# Side-chain substitutions in a minibinder for a PE domain-containing protein

The target is a PE domain-containing protein from Streptosporangiaceae.

Target sequence: MTQPSGGYYAALTGIRRRAQDFAEQRDYIEGERAALEQVFLQEGRPLGDDQYGAELERNLPTIKESILDAFTAYVDELESVRGRLAASADGYQAAEHAGTLPGV

Starting binder sequence: SAMERLAAKLFLAVIRRLESNGLPLEFKLDLLIRILKAAIDALGGGVDHLEEFKEEVEEEAEEPDEGAMERLRERAEEIIEELQ

The predicted pose of the binder on its target:
Amino acid sequence: MTQPSGGYYAALTGIRRRAQDFAEQRDYIEGERAALEQVFLQEGRPLGDDQYGAELERNLPTIKESILDAFTAYVDELESVRGRLAASADGYQAAEHAGTLPGV
Amino acid sequence: SAMERLAAKLFLAVIRRLESNGLPLEFKLDLLIRILKAAIDALGGGVDHLEEFKEEVEEEAEEPDEGAMERLRERAEEIIEELQ
Repeated sequence: MTQPSGGYYAALTGIRRRAQDFAEQRDYIEGERAALEQVFLQEGRPLGDDQYGAELERNLPTIKESILDAFTAYVDELESVRGRLAASADGYQAAEHAGTLPGV
Repeated sequence: SAMERLAAKLFLAVIRRLESNGLPLEFKLDLLIRILKAAIDALGGGVDHLEEFKEEVEEEAEEPDEGAMERLRERAEEIIEELQ
């Protein structure tokens, strides 16, 4: 007996909706990374002119880069999740389609 | 330390960007945890205030609510002032 497809369809729709959420957040985070990078470039001295200026100035690029790299890593991770969800949804749909195409 | 204070100032800039965008709170908190981890790793040690702050963000992420970002911004400002 074939199970009613309502649960399968709801699960498939849910997976695709979550994949879309990850794509939207991926794009949002990449946009924020780019905007923050501009803030970091323009704000060379907005953190105050402390007496440790030379040491801080030497290490500031490293810290800024590590923060921006974390954004990039997150963007890549969100895209990886999106891709796996999309592939899972496509696989389920292909398997269901094959099961419903007996003897054309 | 002066390096920890600098990192906290950069993190505050991130929080201010995130407060004003439409990113869902769950993703904002997840991102903050990740950038805190990255900054802590880059500094290599002497980052007790940042480690504590990361734990606080993780607690907010367990039960997110509308006030979470404001509380975290205020906490970051306190840390910067304490490290002065």

All structures and binding effects described here are computed predictions, and none has been measured.

## The helices and their connecting loop

Round 1. What does A2S do at the start of the binder's first helix?

Result: Predicted binding is about the same, so the starting design remains the parent, the best design so far and the basis for the next substitution. Alanine and serine both rest against target Y52, and the added hydroxyl appears to offer nothing extra.

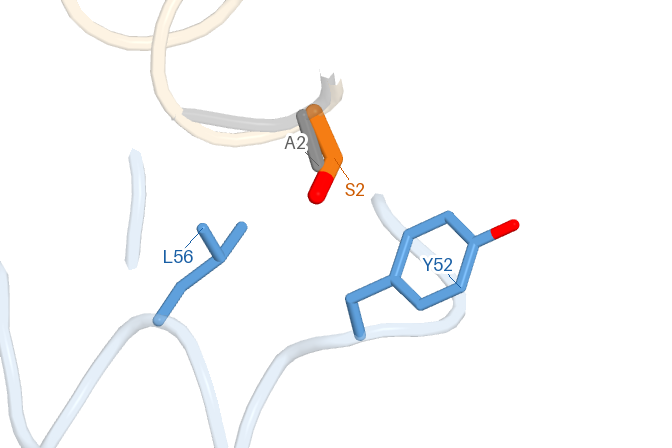
A2S beside target Y52 and L56, with the old side chain gray, the new one orange and target residues blue, as in all close-ups. Only one of the repeated predictions is pictured each time, with dashes for its possible hydrogen bonds; a bond that most other predictions lack is treated as absent in the text.

Round 2. How does the binder fare with R17K/L23F, in the first helix and the loop after it?

Result: The pair is predicted to diminish binding sharply and is dropped. In the parent, R17 forms a salt bridge with target E32 and touches L36, while binder L23 nestles against target Q25, Y28 and I29. The variant cannot be placed reliably on the target. Lysine's shorter reach or phenylalanine's bulk could be responsible, but their effects cannot be separated.

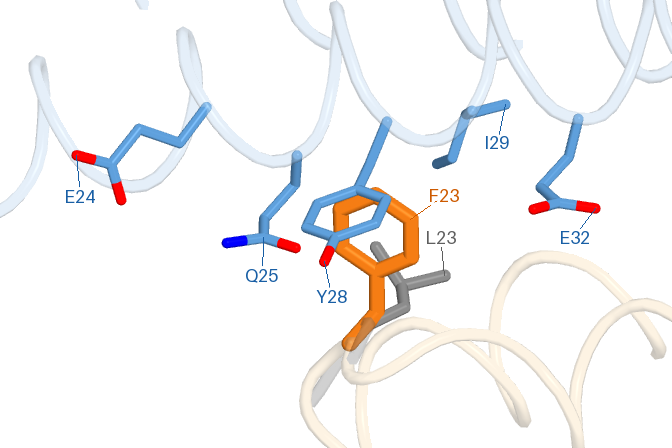
L23F, overlaid on the parent's pose, near target Q25, Y28 and I29.

Round 3. What follows from R17A/R34M, which replaces an arginine in each of the first two helices?

Result: This is expected to hurt badly, and the parent stays. Binder R17 pairs with target E32, while binder R34 pairs with target E77 and lies against Y74. Neither replacement can form a salt bridge, which may explain why no dependable bound arrangement emerges, though neither can be blamed alone.

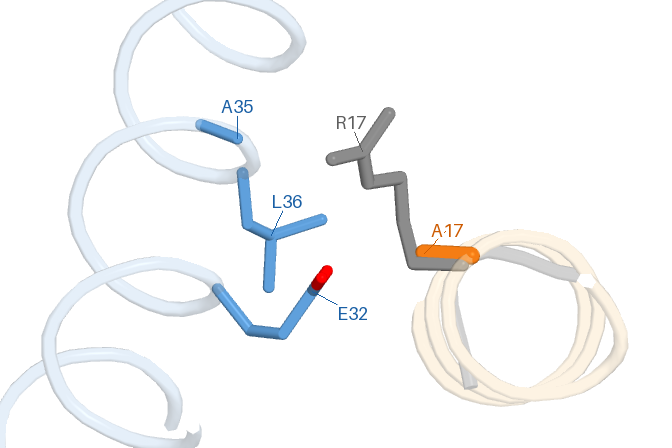
R17A, overlaid on the parent's pose, with target E32, A35 and L36.

Round 4. What comes of R5W, which puts a large aromatic ring early in the first helix?

Result: Little change in binding is expected, and R5 is retained. The arginine only grazes target L47, whereas tryptophan lies against target Q51. A new contact at the edge of an interface need not bring a gain.

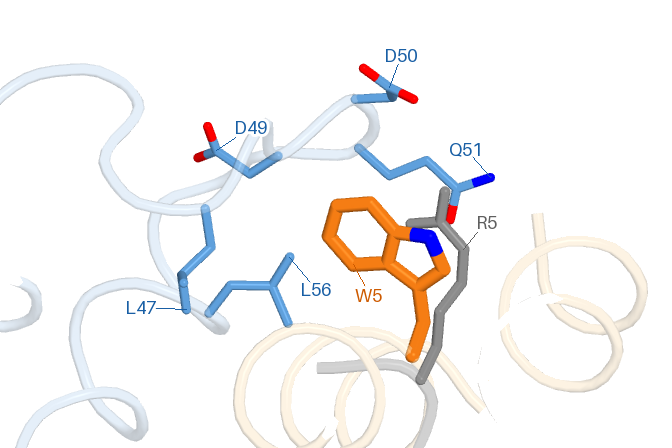
R5W near target L47, Q51 and L56.

Round 5. How does the loop take to N21H?

Result: The substitution is predicted to diminish binding and is set aside. Binder N21 sits against target Y28 and E32, hydrogen bonding to the latter. With histidine, the binder's placement becomes uncertain. The rigid ring may fit poorly here, but there are no reliable new contacts to confirm that.

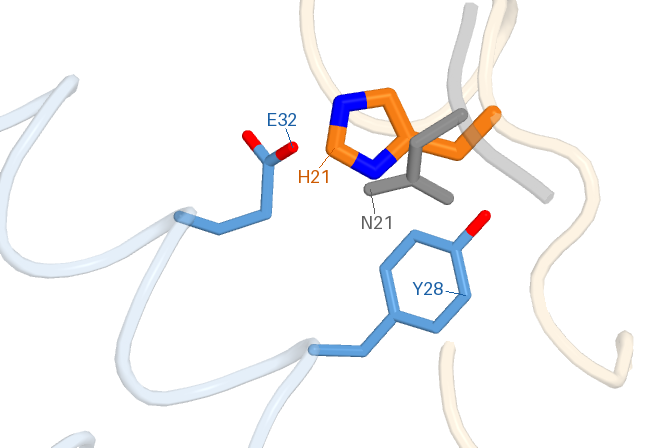
N21H, overlaid on the parent's pose, beside target Y28 and E32.

## The helical faces toward target Y74, L56 and I67

Round 6. What happens with F27T, early in the second helix?

Result: F27T is predicted to boost binding, and this variant becomes the parent. Phenylalanine leans on target Q25 and Y74. Threonine keeps the Y74 contact and hydrogen bonds to Q25, suggesting that a small polar side chain suits the glutamine's amide better than a large ring does.

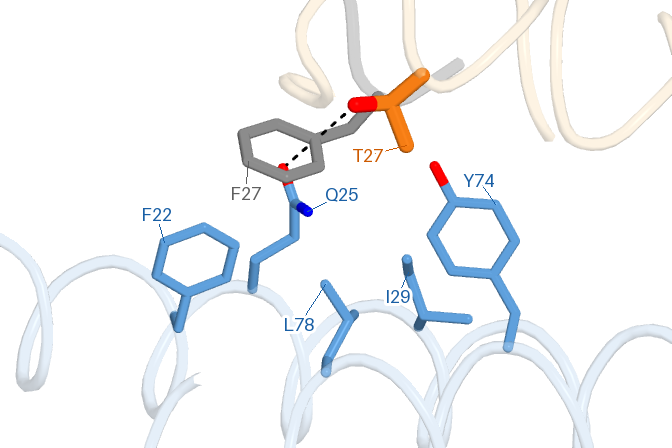
F27T among target Q25, I29 and Y74.

Round 7. What about L6E, which trades a hydrophobic residue in the first helix for an acidic one?

Result: It is expected to help and is carried forward. Leucine touches target L47, L56 and L60, while glutamate keeps only L56, and binder K9 also loses touch with target L47. These contacts do not explain the gain.

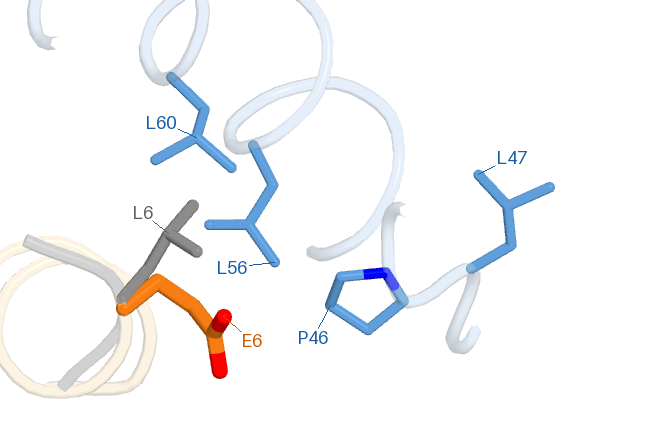
L6E with target L47, L56 and L60.

Round 8. What is the effect of I35S, midway along the second helix?

Result: The prediction is a boost to binding, so S35 joins the parent. Isoleucine meets target I67 and F71, but serine reaches only I67, and the hydrogen bond from binder D30 to target Y74 disappears. A smaller residue might let the helix settle differently, though the contacts themselves offer no clear reason.

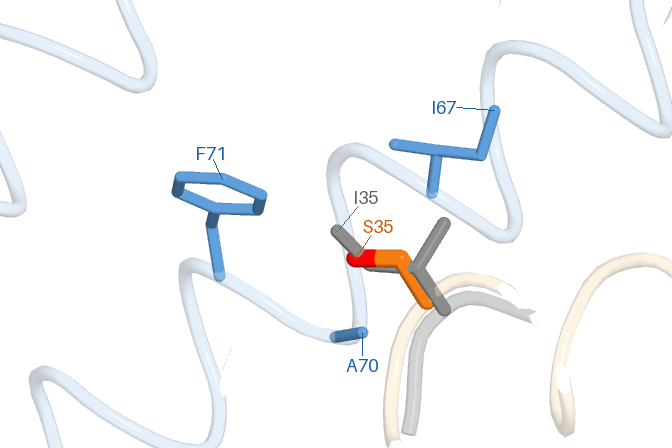
I35S facing target I67, A70 and F71.

Round 9. One position earlier, what does R34Y do?

Result: Expected binding holds about level, and the parent keeps R34. Tyrosine still lies against target Y74 but gives up the salt bridge to E77, while binder D30 regains its hydrogen bond to target Y74. These changes may offset each other, and the salt bridge seems dispensable in this setting.

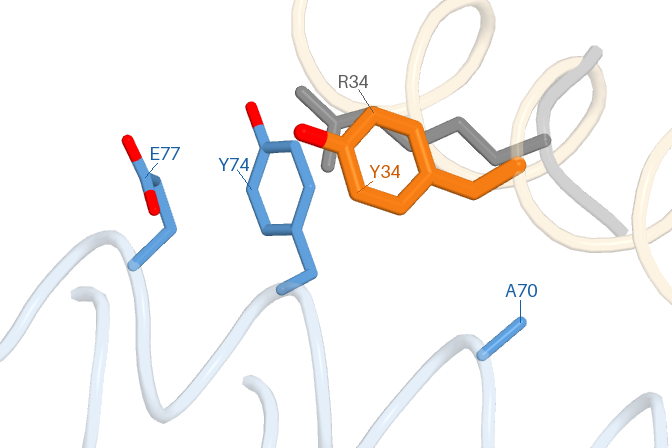
R34Y next to target A70, Y74 and E77.

## The first helix and the loop near target Y28

Round 10. Back near the binder's N-terminus, how does M3F compare?

Result: It is expected neither to help nor to hurt, so M3 stays. Methionine contacts target E55, L56, N59 and I63, and phenylalanine exchanges E55 for L60. Binder E6 also picks up target L47, and binder V14 picks up target I67, yet the extra packing brings no evident advantage.

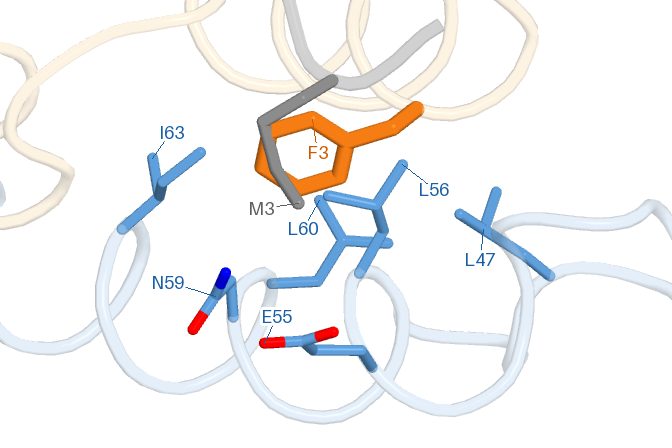
M3F among target E55, L56, N59, L60 and I63.

Round 11. What if the loop receives a negative charge through N21E?

Result: Predicted binding hardly moves, and N21 is kept. In this parent the asparagine only rests against target E32, and glutamate makes no lasting target contact. Meanwhile binder L18 meets target F71, and binder S20 and D30 hydrogen bond to target Y28 and Y74, respectively, perhaps compensating. Flexible glutamate may turn away more easily than histidine, although the two are tested on different parents.

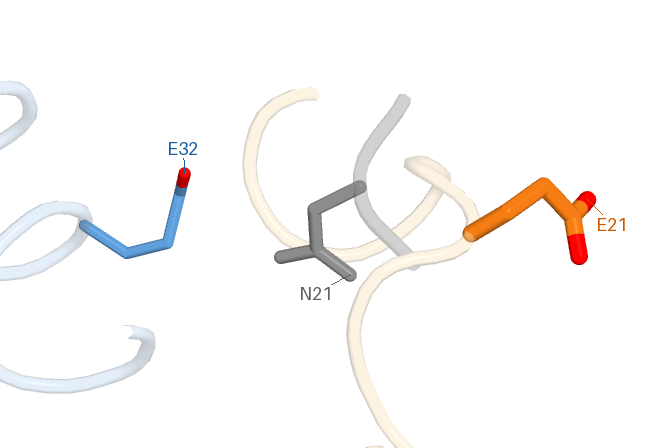
N21E beside target E32.

Round 12. How does F11I/G22D fare, changing the first helix and the loop together?

Result: Together they are predicted to boost binding, and both enter the parent. Binder F11 lies against target I67, which isoleucine scarcely reaches. Binder G22 has no stable partner, whereas D22 makes a backbone hydrogen bond to target Y28. On the second helix, A39 takes over from S35 against target I67, and binder A42 meets target I63. The gain could come from the loop bond, the repacking or both, since neither substitution is tested alone.

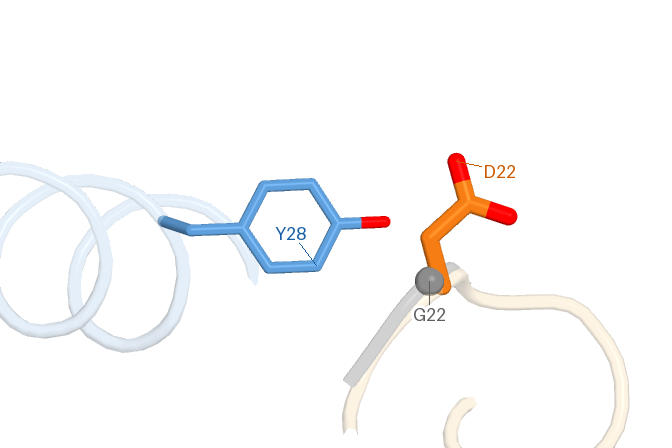
G22D beside target Y28.

Round 13. What does the short, branched side chain of R5V do in the first helix?

Result: No appreciable change in binding is predicted, and the parent stands. Neither arginine nor valine holds a contact with the target. Along with R5W, this suggests that position 5 contributes little.

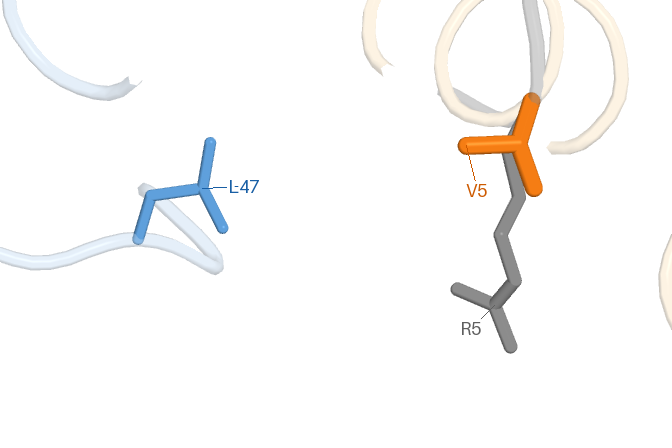
R5V with target L47.

Round 14. What happens when M3Q makes the start of that helix more polar?

Result: Binding is expected to stay much the same, so methionine remains. M3 touches target E55, L56 and N59. Glutamine loses L56 but hydrogen bonds to E55 and N59. Such bonds compete with water, which may be why they do no better than the packing they replace.

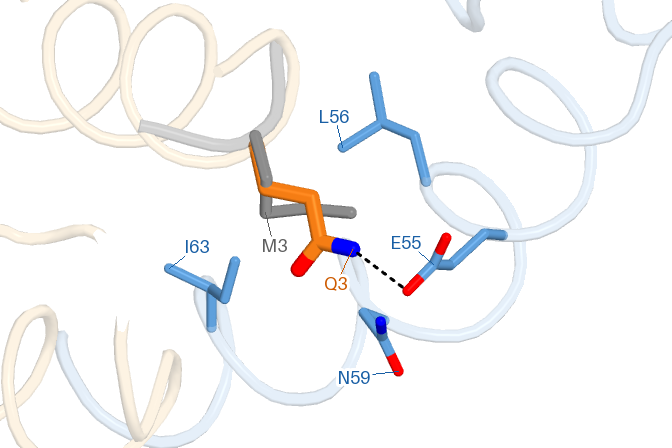
M3Q near target E55, L56 and N59.

Round 15. And P24Q, which removes the loop's proline?

Result: The predicted effect is neutral, and P24 stays. Proline just brushes target Q25, and glutamine finds no regular partner. Binder N21 recovers its hydrogen bond to target E32, without apparent benefit.

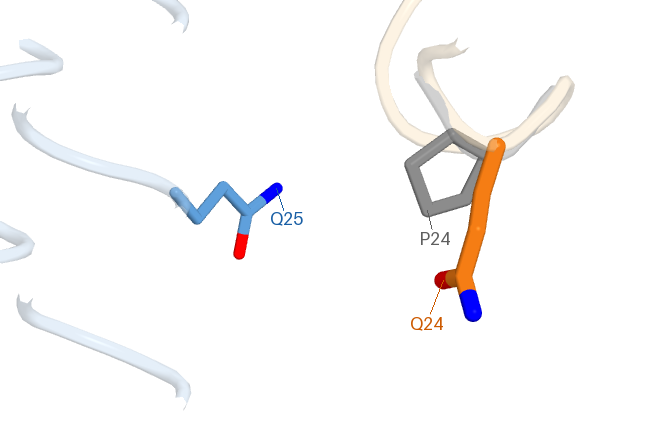
P24Q beside target Q25.

Round 16. How does an acid fare at position 3, with M3E?

Result: It leaves predicted binding about where it is and is not adopted. Of methionine's packing against target E55, L56 and N59, glutamate keeps L56, and it brings its charge close to the similarly charged E55. Water at this end of the interface may soften the repulsion.

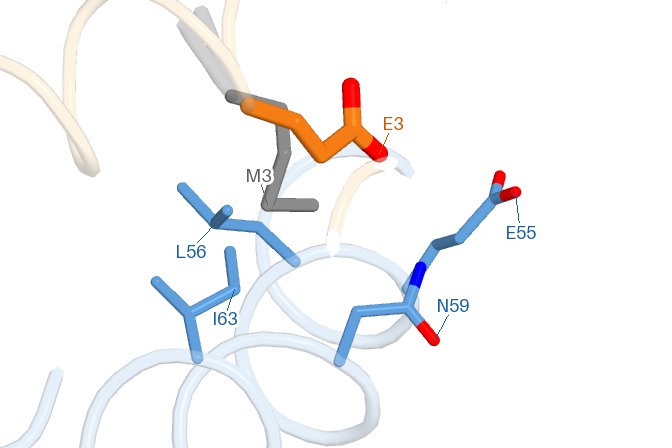
M3E with target E55, L56 and N59.

## The surfaces facing target F71 and I63

Round 17. What does V14F do, further along the first helix?

Result: V14F is predicted to diminish binding greatly, so valine is retained. Both side chains contact target L36 and F71, but with phenylalanine, binder L31 loses target I29. The ring probably overfills the space and shifts the neighboring helix. A hydrophobic site can be selective about size as well as chemistry.

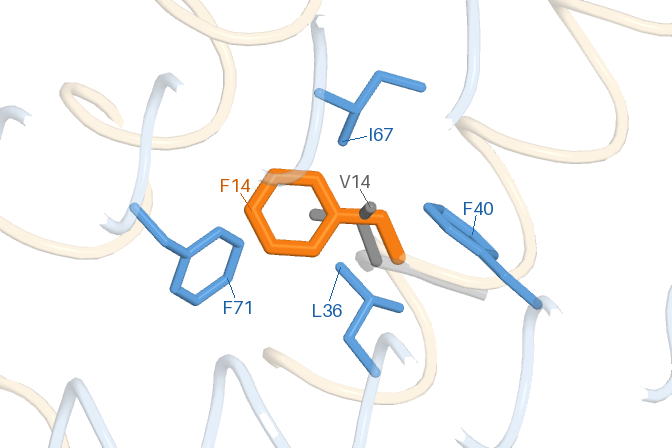
V14F among target L36, F40, I67 and F71.

Round 18. What comes of A42T, near the end of the second helix?

Result: Expected binding is essentially unchanged, and A42 stays. Alanine touches target I63. Threonine adds target T62 and a hydrogen bond to S66, while binder M3 loses target E55. Here too, added local contacts yield no clear gain.

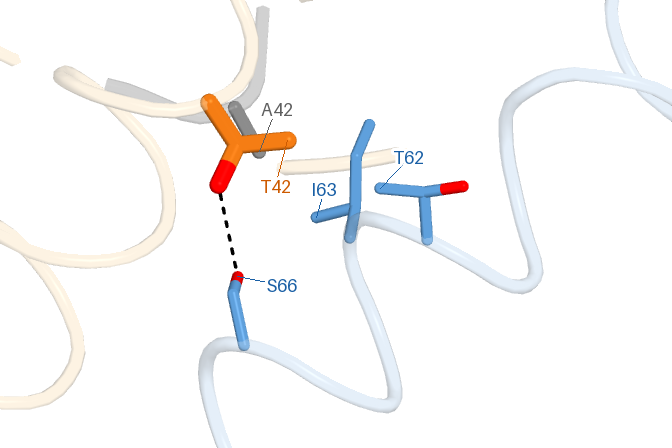
A42T next to target T62, I63 and S66.

## The interface as a whole

The best design is the parent from round 12, carrying L6E/F11I/G22D/F27T/I35S. Together these substitutions are predicted to boost binding greatly over the start, and the interface is modelled with confidence.

Final binder sequence: SAMEREAAKLILAVIRRLESNDLPLETKLDLLIRSLKAAIDALGGGVDHLEEFKEEVEEEAEEPDEGAMERLRERAEEIIEELQ

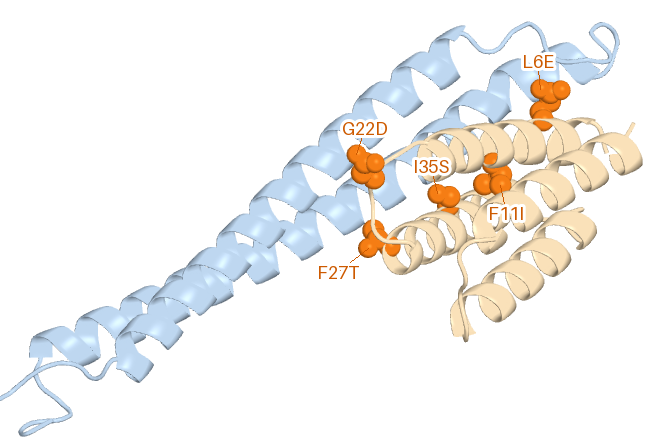
The final complex, with the target pale blue, the binder pale orange and side chains that differ from the start as orange spheres.

What, then, does this target want? The predictions favor a hydrophobic center of moderately sized side chains. Binder L10 lies against target F40, L60, I63, K64 and I67, binder V14 against target L36 and F71, and binder L31 against target I29, F71 and Y74. Of these only position 14 is varied, and valine is strongly preferred to phenylalanine. Small residues line the second helix, with serine favored over isoleucine at 35 and alanines at 38, 39 and 42 meeting target S66, I67 and I63.

Around that center, the predictions favor polar partners: threonine at 27 for target Q25, and D22 beside target Y28, supported only in combination with I11. Arginine at 17, paired with target E32, looks worth keeping, although both variants that lose it carry another substitution. Position 34 accepts arginine or tyrosine against target Y74, and glutamate is preferred to leucine at 6 for unclear reasons.

Binder positions 2, 3, 5, 24 and 42 tolerate what is tried there without gaining from it. The predictions argue against phenylalanine at 14, histidine at 21, and the pairs R17K/L23F and R17A/R34M.